# Side-chain substitutions in a nanobody against Expansin-A24

The site on the expansin-like CBD domain of Arabidopsis thaliana Expansin-A24 poses a mixed chemical problem: a binder must satisfy exposed strand backbone and cover hydrophobic side chains while accommodating nearby acidic groups. All structures and binding outcomes here come from computation, not measurement.

Target sequence: HFLMILPYNVGGAGAVRAMQIKGTRTQWIAMKKNWGQIWSTGVVLTGQCLSFRLTTSDGVMKEFIDVTPPDWKCNGQSFD

Starting nanobody: EVQLVESGGGVVQPGGSLRLSCAASGFTFSTAALYWYRQAAGIERELIASINSNGRTYYVDSVKGRFTISRDNSENTMYLQMNSLRAEDTGLYYCASLFLIRGSGYYILTGYWGQGTLVTVSS

The two are predicted to dock like this:
């Protein structure tokens, strides 16, 4: 599977320069920048709760824990 | 239109307690991940607590054991119970939401921020 993410209105200054994604069963994974500011990964993350790290062009990294897609049920326990 | 409105800030003595609220509208609250950030003078906003749509919580070490984040999906409201407040807890407290929207062949990662509520801890 192939997951594509477009960051929009995520706060902070500047464009997104780097993006990492983590599932409940994975480590942090660097995403690859694709066409049109879309970031992608080929790692299978289906059914996992997703977390993101975004680094903006000003060098600031922001971390967002457990951002689950609306049509996606994460199968990990949400406790701890 | 999306709105996040914080309330409950104020002046409190060290060791005191405050309960912050974040009232949300304009999006499906029950599926959103929710966050409290704080900004002290001269410092960038820092994440202090989060709660996802399944109720899973996260706290930074400096507030763990003193602050409790919670959500009430029936009221579209998130809360931050702050106990044992210290002078270093002084700052502007923001709520934020972050969520994924299904697009055509991709997801849009997007979020919204409140205007903030001021907490001052001083004697």
């Amino acid at each position: 599977h192939f997951l594509m993410i477009l960051p929009y209105n995520v706060g902070g200054a500047g464009a997104v320069r780097a993006m990492q994604i983590k599932g409940t069963r994975t480590q942090w994974i660097a995403m690859k920048k694709n066409w049109g500011q879309i970031w992608s990964t080929g790692v299978v993350l289906t059914g996992q709760c997703l977390s993101f790290r975004l680094t903006t062009s000003d060098g600031v990294m922001k971390e967002f824990i457990d951002v689950t897609p609306p049509d996606w049920k994460c199968n990990g326990q949400s406790f701890d | 239109e999306v709105q996040l409105v914080e309330s409950g800030g104020g002046v409190v003595q060290p060791g005191g307690s405050l309960r912050l609220s974040c009232a949300a509208s304009g999006f499906t609250f029950s599926t959103a991940a929710l966050y409290w950030y704080r900004q002290a003078a001269g410092i960038e906003r820092e994440l202090i607590a989060s709660i996802n749509s399944n109720g899973r919580t996260y706290y930074v070490d400096s507030v763990k054991g003193r602050f409790t984040i919670s959500r009430d999906n029936s009221e579209n409201t998130m809360y931050l119970q702050m106990n044992s407040l210290r002078a270093e807890d002084t700052g502007l407290y923001y709520c934020a939401s972050l969520f994924l929207i299904r697009g055509s062949g991709y997801y849009i990662l997007t979020g919204y921020w409140g205007q903030g509520t001021l907490v001052t801890v001083s004697s």

Numbering is sequential along each chain and follows no antibody scheme. In the starting model, CDR3 pairs with the target backbone between Met4 and Asn9, while CDR1 and CDR2 meet target residues Phe64 to Val67. Each candidate is built on and compared with the incumbent, the best design so far.

## Arginine 56 to serine

In CDR2, Arg56 forms a salt bridge with target Asp66. With serine in its place, predicted affinity is essentially unchanged, and the incumbent stays. Ser56 only grazes target Asn75, suggesting that the bridge is dispensable or offset by new framework contacts.

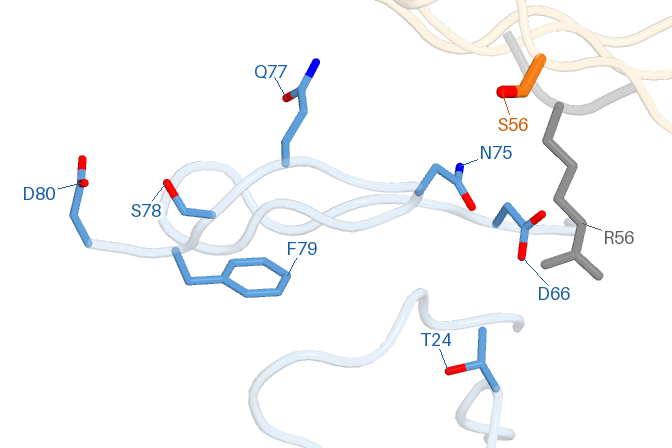
Arginine 56 to serine near target Asp66 and Asn75, with the old side chain gray, the new one orange and target residues blue. Dashes in these pictures mark polar contacts in a single prediction; the text follows the consensus of the predictions, so the two can differ.

## Leucine 100 to isoleucine

Leu100 in CDR3 rests against target Phe52, Val67 and Pro69. The isoleucine candidate is predicted to bind about as tightly and is set aside. Ile100 meets target Leu50, Phe52, Val67 and Pro70 and pairs with the Thr68 backbone, so either isomer appears to suit this hydrophobic patch.

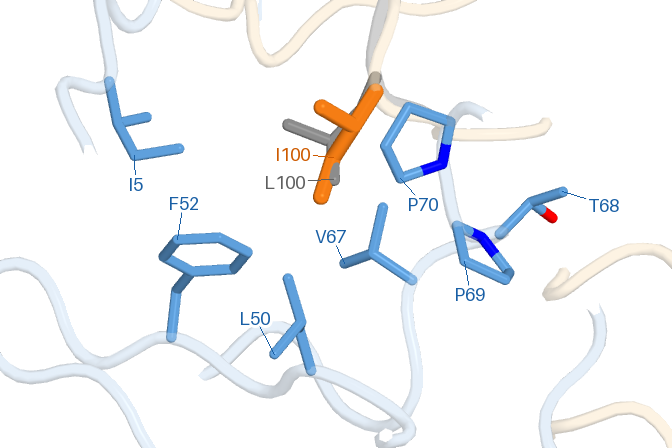
Leucine 100 to isoleucine, with target Leu50, Phe52 and Val67.

## Phenylalanine 99 to serine

Phe99 in CDR3 makes only marginal contact with target Val67. Serine leaves the modelled interaction about as strong and is not adopted. Its contact is equally faint, so the ring probably contributes little.

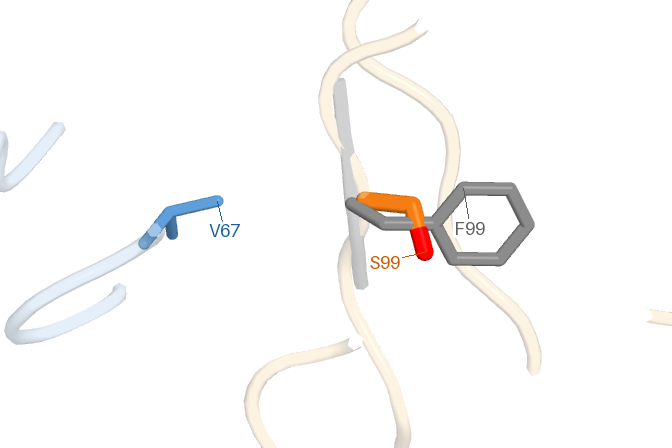
Phenylalanine 99 to serine beside target Val67.

## Glycine 111 to leucine

Gly111 in CDR3 hydrogen-bonds to target Asn9 through its backbone. Predicted affinity increases with leucine, and this candidate becomes the incumbent. Leu111 keeps a bond to Asn9 and reaches target Val10 and Phe64, probably burying hydrophobic surface that glycine cannot cover.

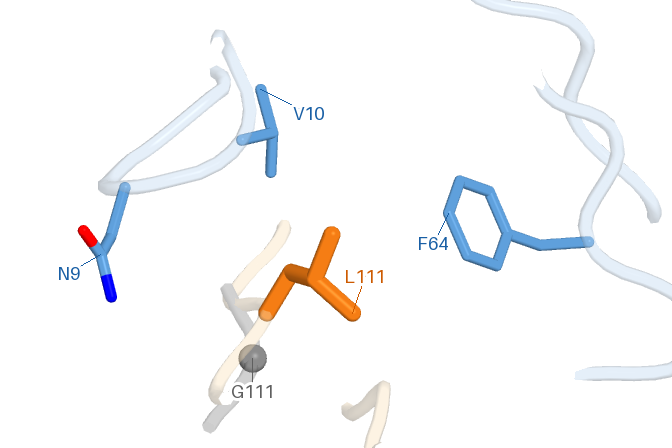
Glycine 111 to leucine, with target Asn9, Val10 and Phe64.

## Alanine 33 to serine, asparagine 52 to serine and asparagine 54 to tyrosine

Ala33 in CDR1 skims target Ile65 to Val67; in CDR2, Asn52 contacts target Asp66 and Asn54 grazes Cys74. Together, the substitutions make no appreciable difference to predicted affinity, and the incumbent stands.

Ser33 hydrogen-bonds to the target Ile65 backbone and Ser52 to Asp66, while Tyr54 lies against a patch including target Cys49, Thr68 and Cys74. Binder Tyr35 and Tyr37 lose hydrogen bonds, which may cancel these gains.

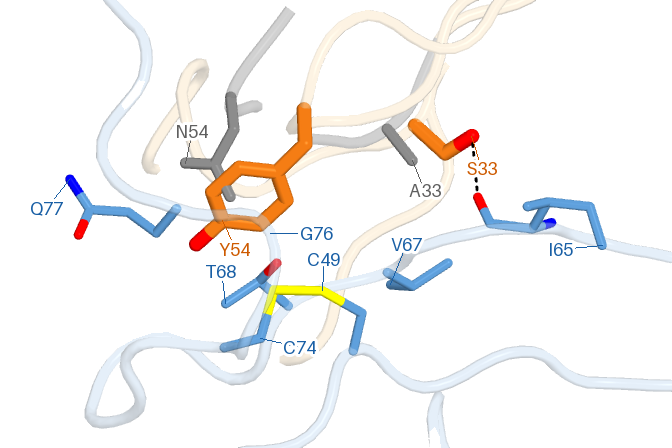
Asparagine 54 to tyrosine and alanine 33 to serine, with target Ile65, Thr68 and Cys74.

## Tyrosine 35 to histidine

Tyr35 in CDR1 touches target Phe64 and hydrogen-bonds to the Ile65 backbone. The modelled interaction probably gets weaker with histidine, so tyrosine stays. His35 preserves both interactions, leaving the contacts with no clear explanation to offer.

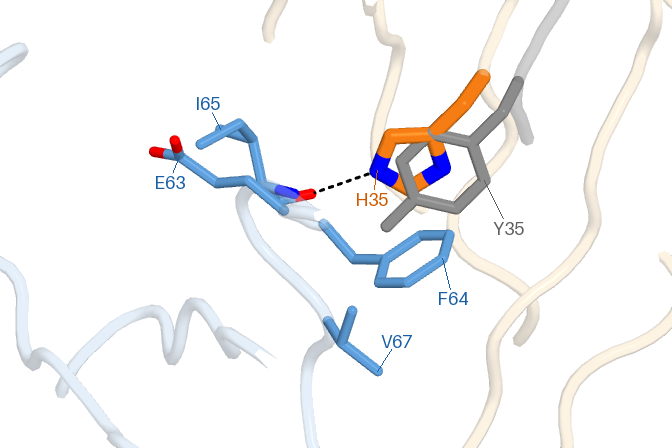
Tyrosine 35 to histidine beside target Phe64 and Ile65.

## Alanine 33 to isoleucine

The small binder residue Ala33 sits lightly against target Ile65, Asp66 and Val67. Isoleucine is predicted to impair binding and is dropped. It contacts target Phe64 and Ile65, but the nanobody shifts and its Tyr35 and Tyr37 lose their bonds to the target backbone. The branched side chain probably needs more room than this position offers.

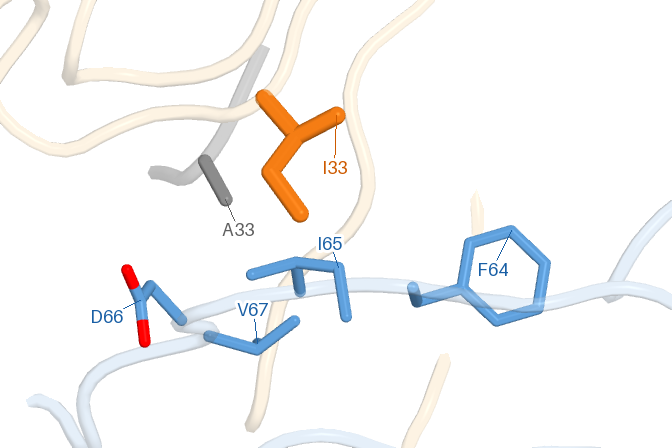
Alanine 33 to isoleucine, with target Phe64 through Val67.

## Threonine 110 to isoleucine

Thr110 in CDR3 brushes target Tyr8. Predicted affinity holds roughly level with isoleucine, and the incumbent remains. Ile110 makes fuller contact with that ring, a gain possibly balanced by lost contacts at binder Tyr35 and Tyr37.

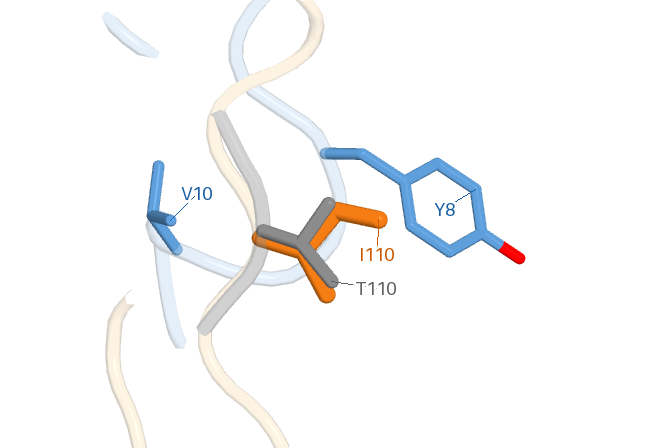
Threonine 110 to isoleucine near target Tyr8 and Val10.

## Alanine 33 to serine, asparagine 52 to serine and phenylalanine 99 to asparagine

Binder Ala33 skims target Ile65 to Val67, Asn52 contacts target Asp66, and Phe99 grazes target Val67. This candidate is predicted to bind slightly more tightly, and all three substitutions are carried forward.

Ser33 hydrogen-bonds to the target Asp66 backbone and touches Val67, Ser52 stays against Asp66, and Asn99 has no persistent partner. The new bond may help, but no single substitution can be credited.

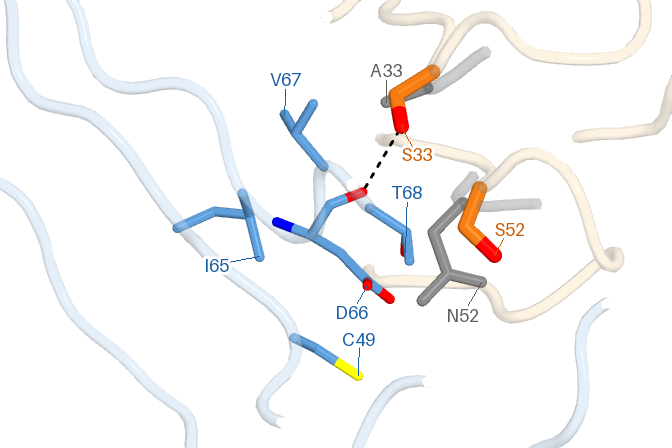
Alanine 33 to serine and asparagine 52 to serine, with target Asp66 and Val67.

## Asparagine 54 to tyrosine

In the new incumbent, Asn54 has no lasting contact with the target. Predicted affinity decreases with tyrosine, which is rejected. Tyr54 spreads over target Thr68 and Trp72 to Asn75, but binder Glu44, Tyr112 and Trp113 lose contacts. Accommodating the ring may cost more elsewhere than it gains locally, consistent with the absence of benefit in the earlier combination containing it.

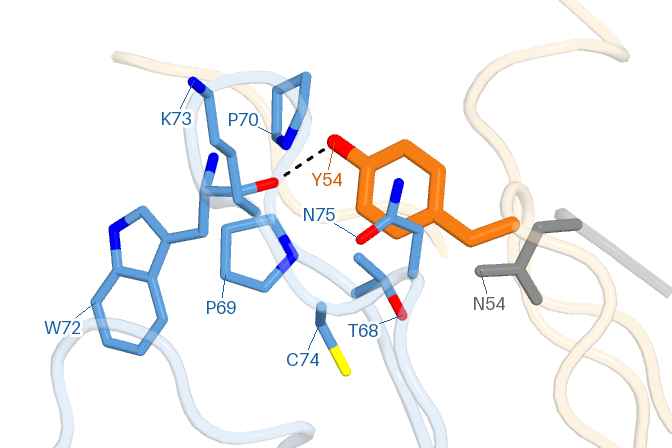
Asparagine 54 to tyrosine, with target Thr68 and Trp72 through Asn75.

## Leucine 109 to isoleucine

Leu109 in CDR3 contacts target Ile5, Phe52 and Leu54 and pairs with the backbone of Leu6 and Tyr8. The modelled interaction is about as strong with isoleucine, so leucine is retained. Ile109 keeps the pairing and trades target Leu54 for Met19, apparently an even hydrophobic exchange.

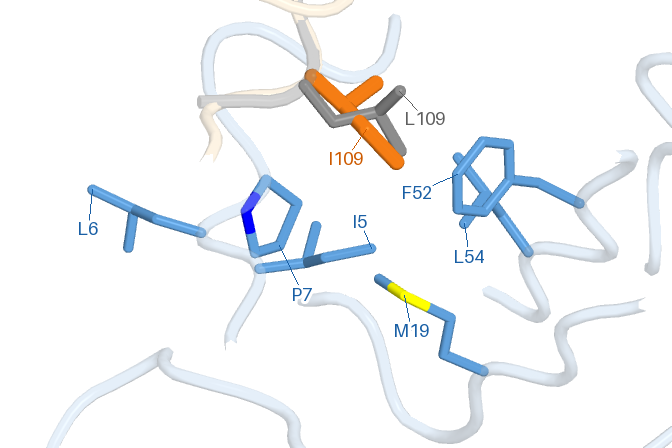
Leucine 109 to isoleucine among target Ile5, Met19, Phe52 and Leu54.

## Tyrosine 35 to valine

Binder Tyr35 now lies against target Phe64 and Ile65, still bonded to the latter's backbone. Valine has little effect on predicted affinity and is not kept. Val35 hardly reaches Phe64, so the ring and its hydrogen bond seem dispensable here. The probable penalty for histidine is therefore unlikely to reflect smaller size alone.

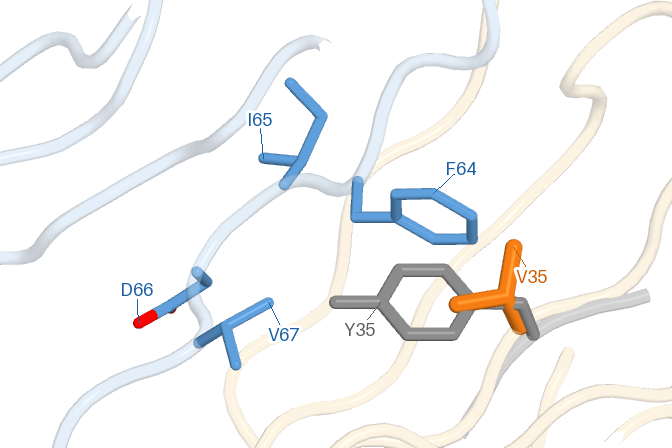
Tyrosine 35 to valine near target Phe64 and Ile65.

## Serine 52 to tyrosine

Ser52 in CDR2 sits against target Asp66. The tyrosine candidate is predicted to bind far more weakly and is discarded. Tyr52 touches target Ile65 and Asp66, while binder Ser33 and Tyr35 lose contacts along the same strand. A large ring probably crowds a space that accepts serine or asparagine.

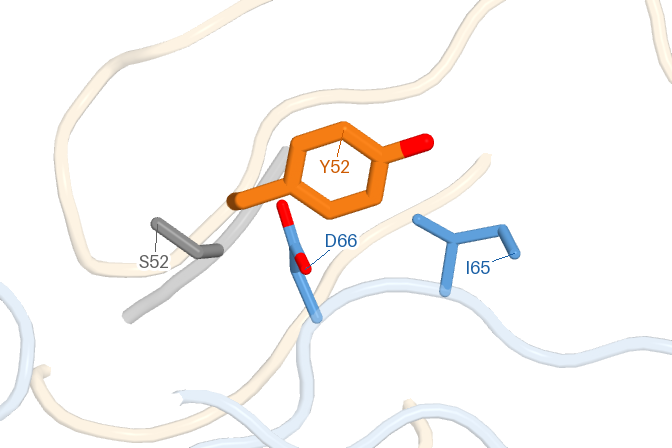
Serine 52 to tyrosine beside target Ile65 and Asp66.

## Isoleucine 101 to serine

Ile101 in CDR3 has no consistent partner on the target. Serine is predicted to improve binding and joins the incumbent. Ser101 only brushes target Pro70, but binder Leu100 moves from target Val67 and Pro69 to Pro70, and binder Ser53 gains a hydrogen bond to target Thr68. The benefit may be indirect, with the loop settling differently once the bulky side chain is gone.

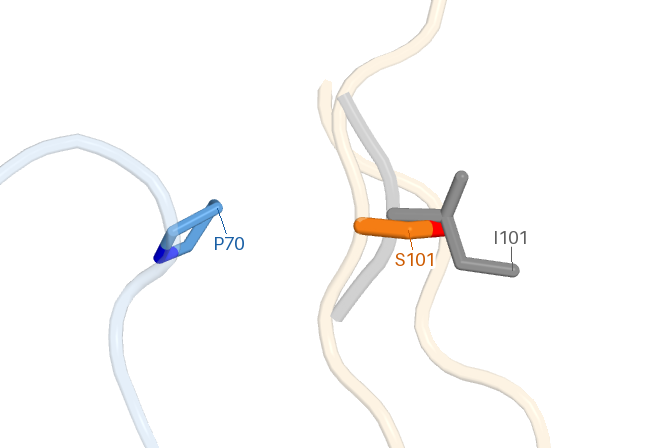
Isoleucine 101 to serine near target Pro70.

## Isoleucine 108 to arginine

Ile108 in CDR3 makes glancing contact with target Leu6 and Tyr8. With arginine, predicted affinity decreases sharply, and isoleucine stays. Arg108 lies against Tyr8, while binder Tyr35 and Tyr37 lose contacts. A beta-branched residue may support the paired strand better than a flexible, charged one, although the contacts do not establish this.

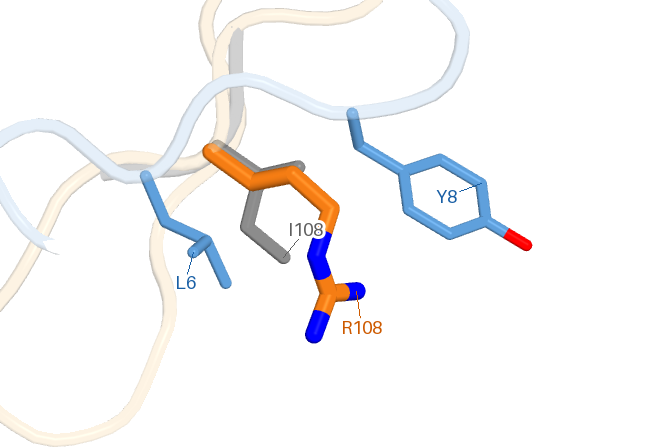
Isoleucine 108 to arginine, with target Leu6 and Tyr8.

## Leucine 111 to phenylalanine

Binder Leu111 covers target Val10 and Phe64, and its backbone bonds to Tyr8 and Asn9. The modelled interaction gets much weaker with phenylalanine, leaving the incumbent in place. Phe111 keeps those contacts and adds target Leu54, but binder Ser33, Ser52 and Ser53 lose interactions. The larger ring may disturb the seating of the other loops.

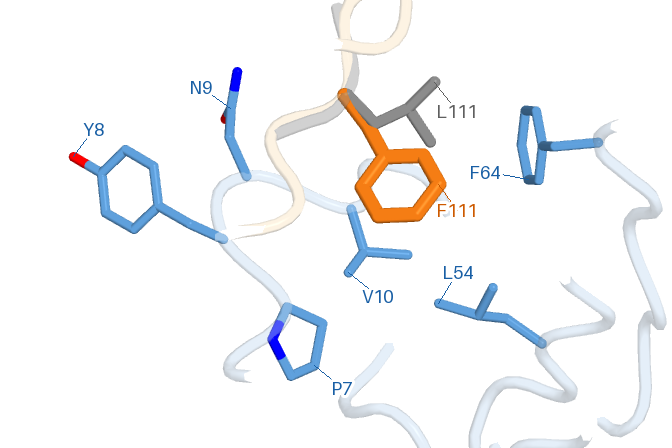
Leucine 111 to phenylalanine among target Val10, Leu54 and Phe64.

## Serine 101 to glycine

Binder Ser101 lies just within reach of target Pro70. Glycine leaves predicted affinity about the same, and serine is kept. Gly101 makes no stable contact, suggesting that the earlier gain comes from removing isoleucine rather than adding a hydroxyl.

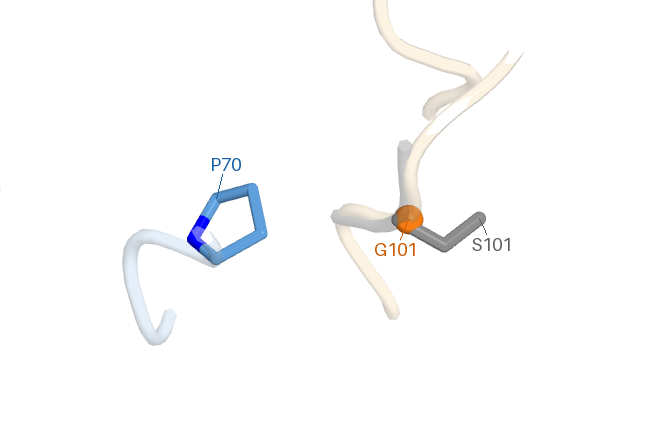
Serine 101 to glycine near target Pro70.

## Leucine 111 to histidine

Histidine replaces the binder leucine that rests on target Val10 and Phe64. It is predicted to impair binding severely and is rejected. His111 retains the same partners and backbone bonds, so the likely cause is a polar, planar ring poorly matched to this hydrophobic surface.

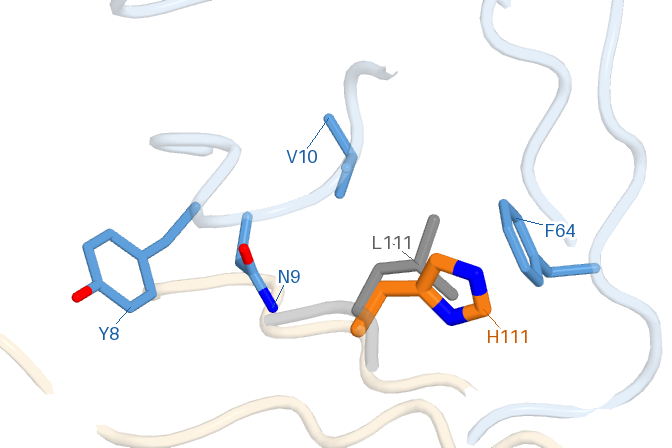
Leucine 111 to histidine, with target Val10 and Phe64.

## Serine 53 to glutamine

Ser53 in CDR2 touches and hydrogen-bonds to target Thr68. The glutamine candidate is predicted to bind about equally well and does not displace the incumbent. Gln53 keeps the contact without the bond, which therefore seems unnecessary.

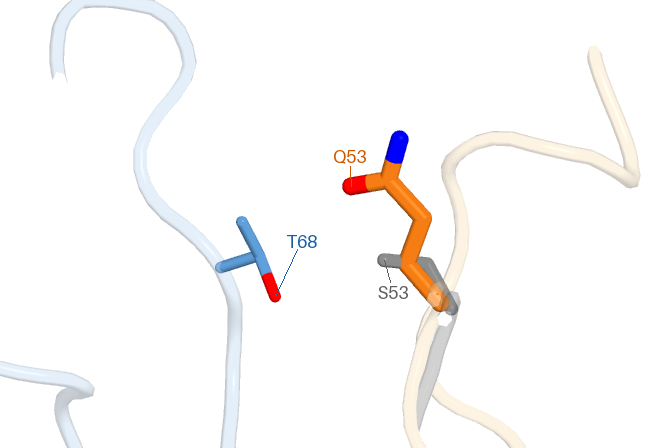
Serine 53 to glutamine beside target Thr68.

## The resulting design and what the predictions favor

The best design carries alanine 33 to serine, asparagine 52 to serine, phenylalanine 99 to asparagine, isoleucine 101 to serine and glycine 111 to leucine. It is predicted to bind far more tightly than the starting nanobody, with moderate confidence in the modelled interface.

Final sequence: EVQLVESGGGVVQPGGSLRLSCAASGFTFSTASLYWYRQAAGIERELIASISSNGRTYYVDSVKGRFTISRDNSENTMYLQMNSLRAEDTGLYYCASLNLSRGSGYYILTLYWGQGTLVTVSS

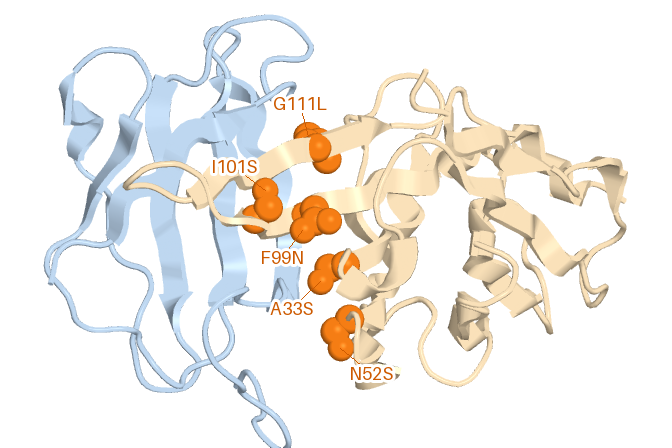
The final complex, with the target pale blue, the binder pale orange and side chains that differ from the start as orange spheres.

The predictions favor a CDR3 that pairs with the target backbone through binder Tyr107, Leu109 and Leu111, while aliphatic side chains at 98, 100, 109 and 111 cover the surface around target Val10, Phe52 and Phe64. Leucine is the best residue tried at 111, whereas 100 and 109 also accept isoleucine. At the edge, binder Tyr106 covers target Met4 and Leu6, and Arg102 forms a salt bridge with target Asp71, though neither is tested by substitution.

Small residues are favored at binder positions 33 and 52, close to the target strand around Asp66, and serine or glycine suits 101. The models disfavor isoleucine at 33, tyrosine at 52 or 54, arginine at 108, phenylalanine or histidine at 111, and probably histidine at 35. Several of these add local contacts while others are lost elsewhere, so the predictions favor side chains that fit the available space without unsettling the rest of the interface.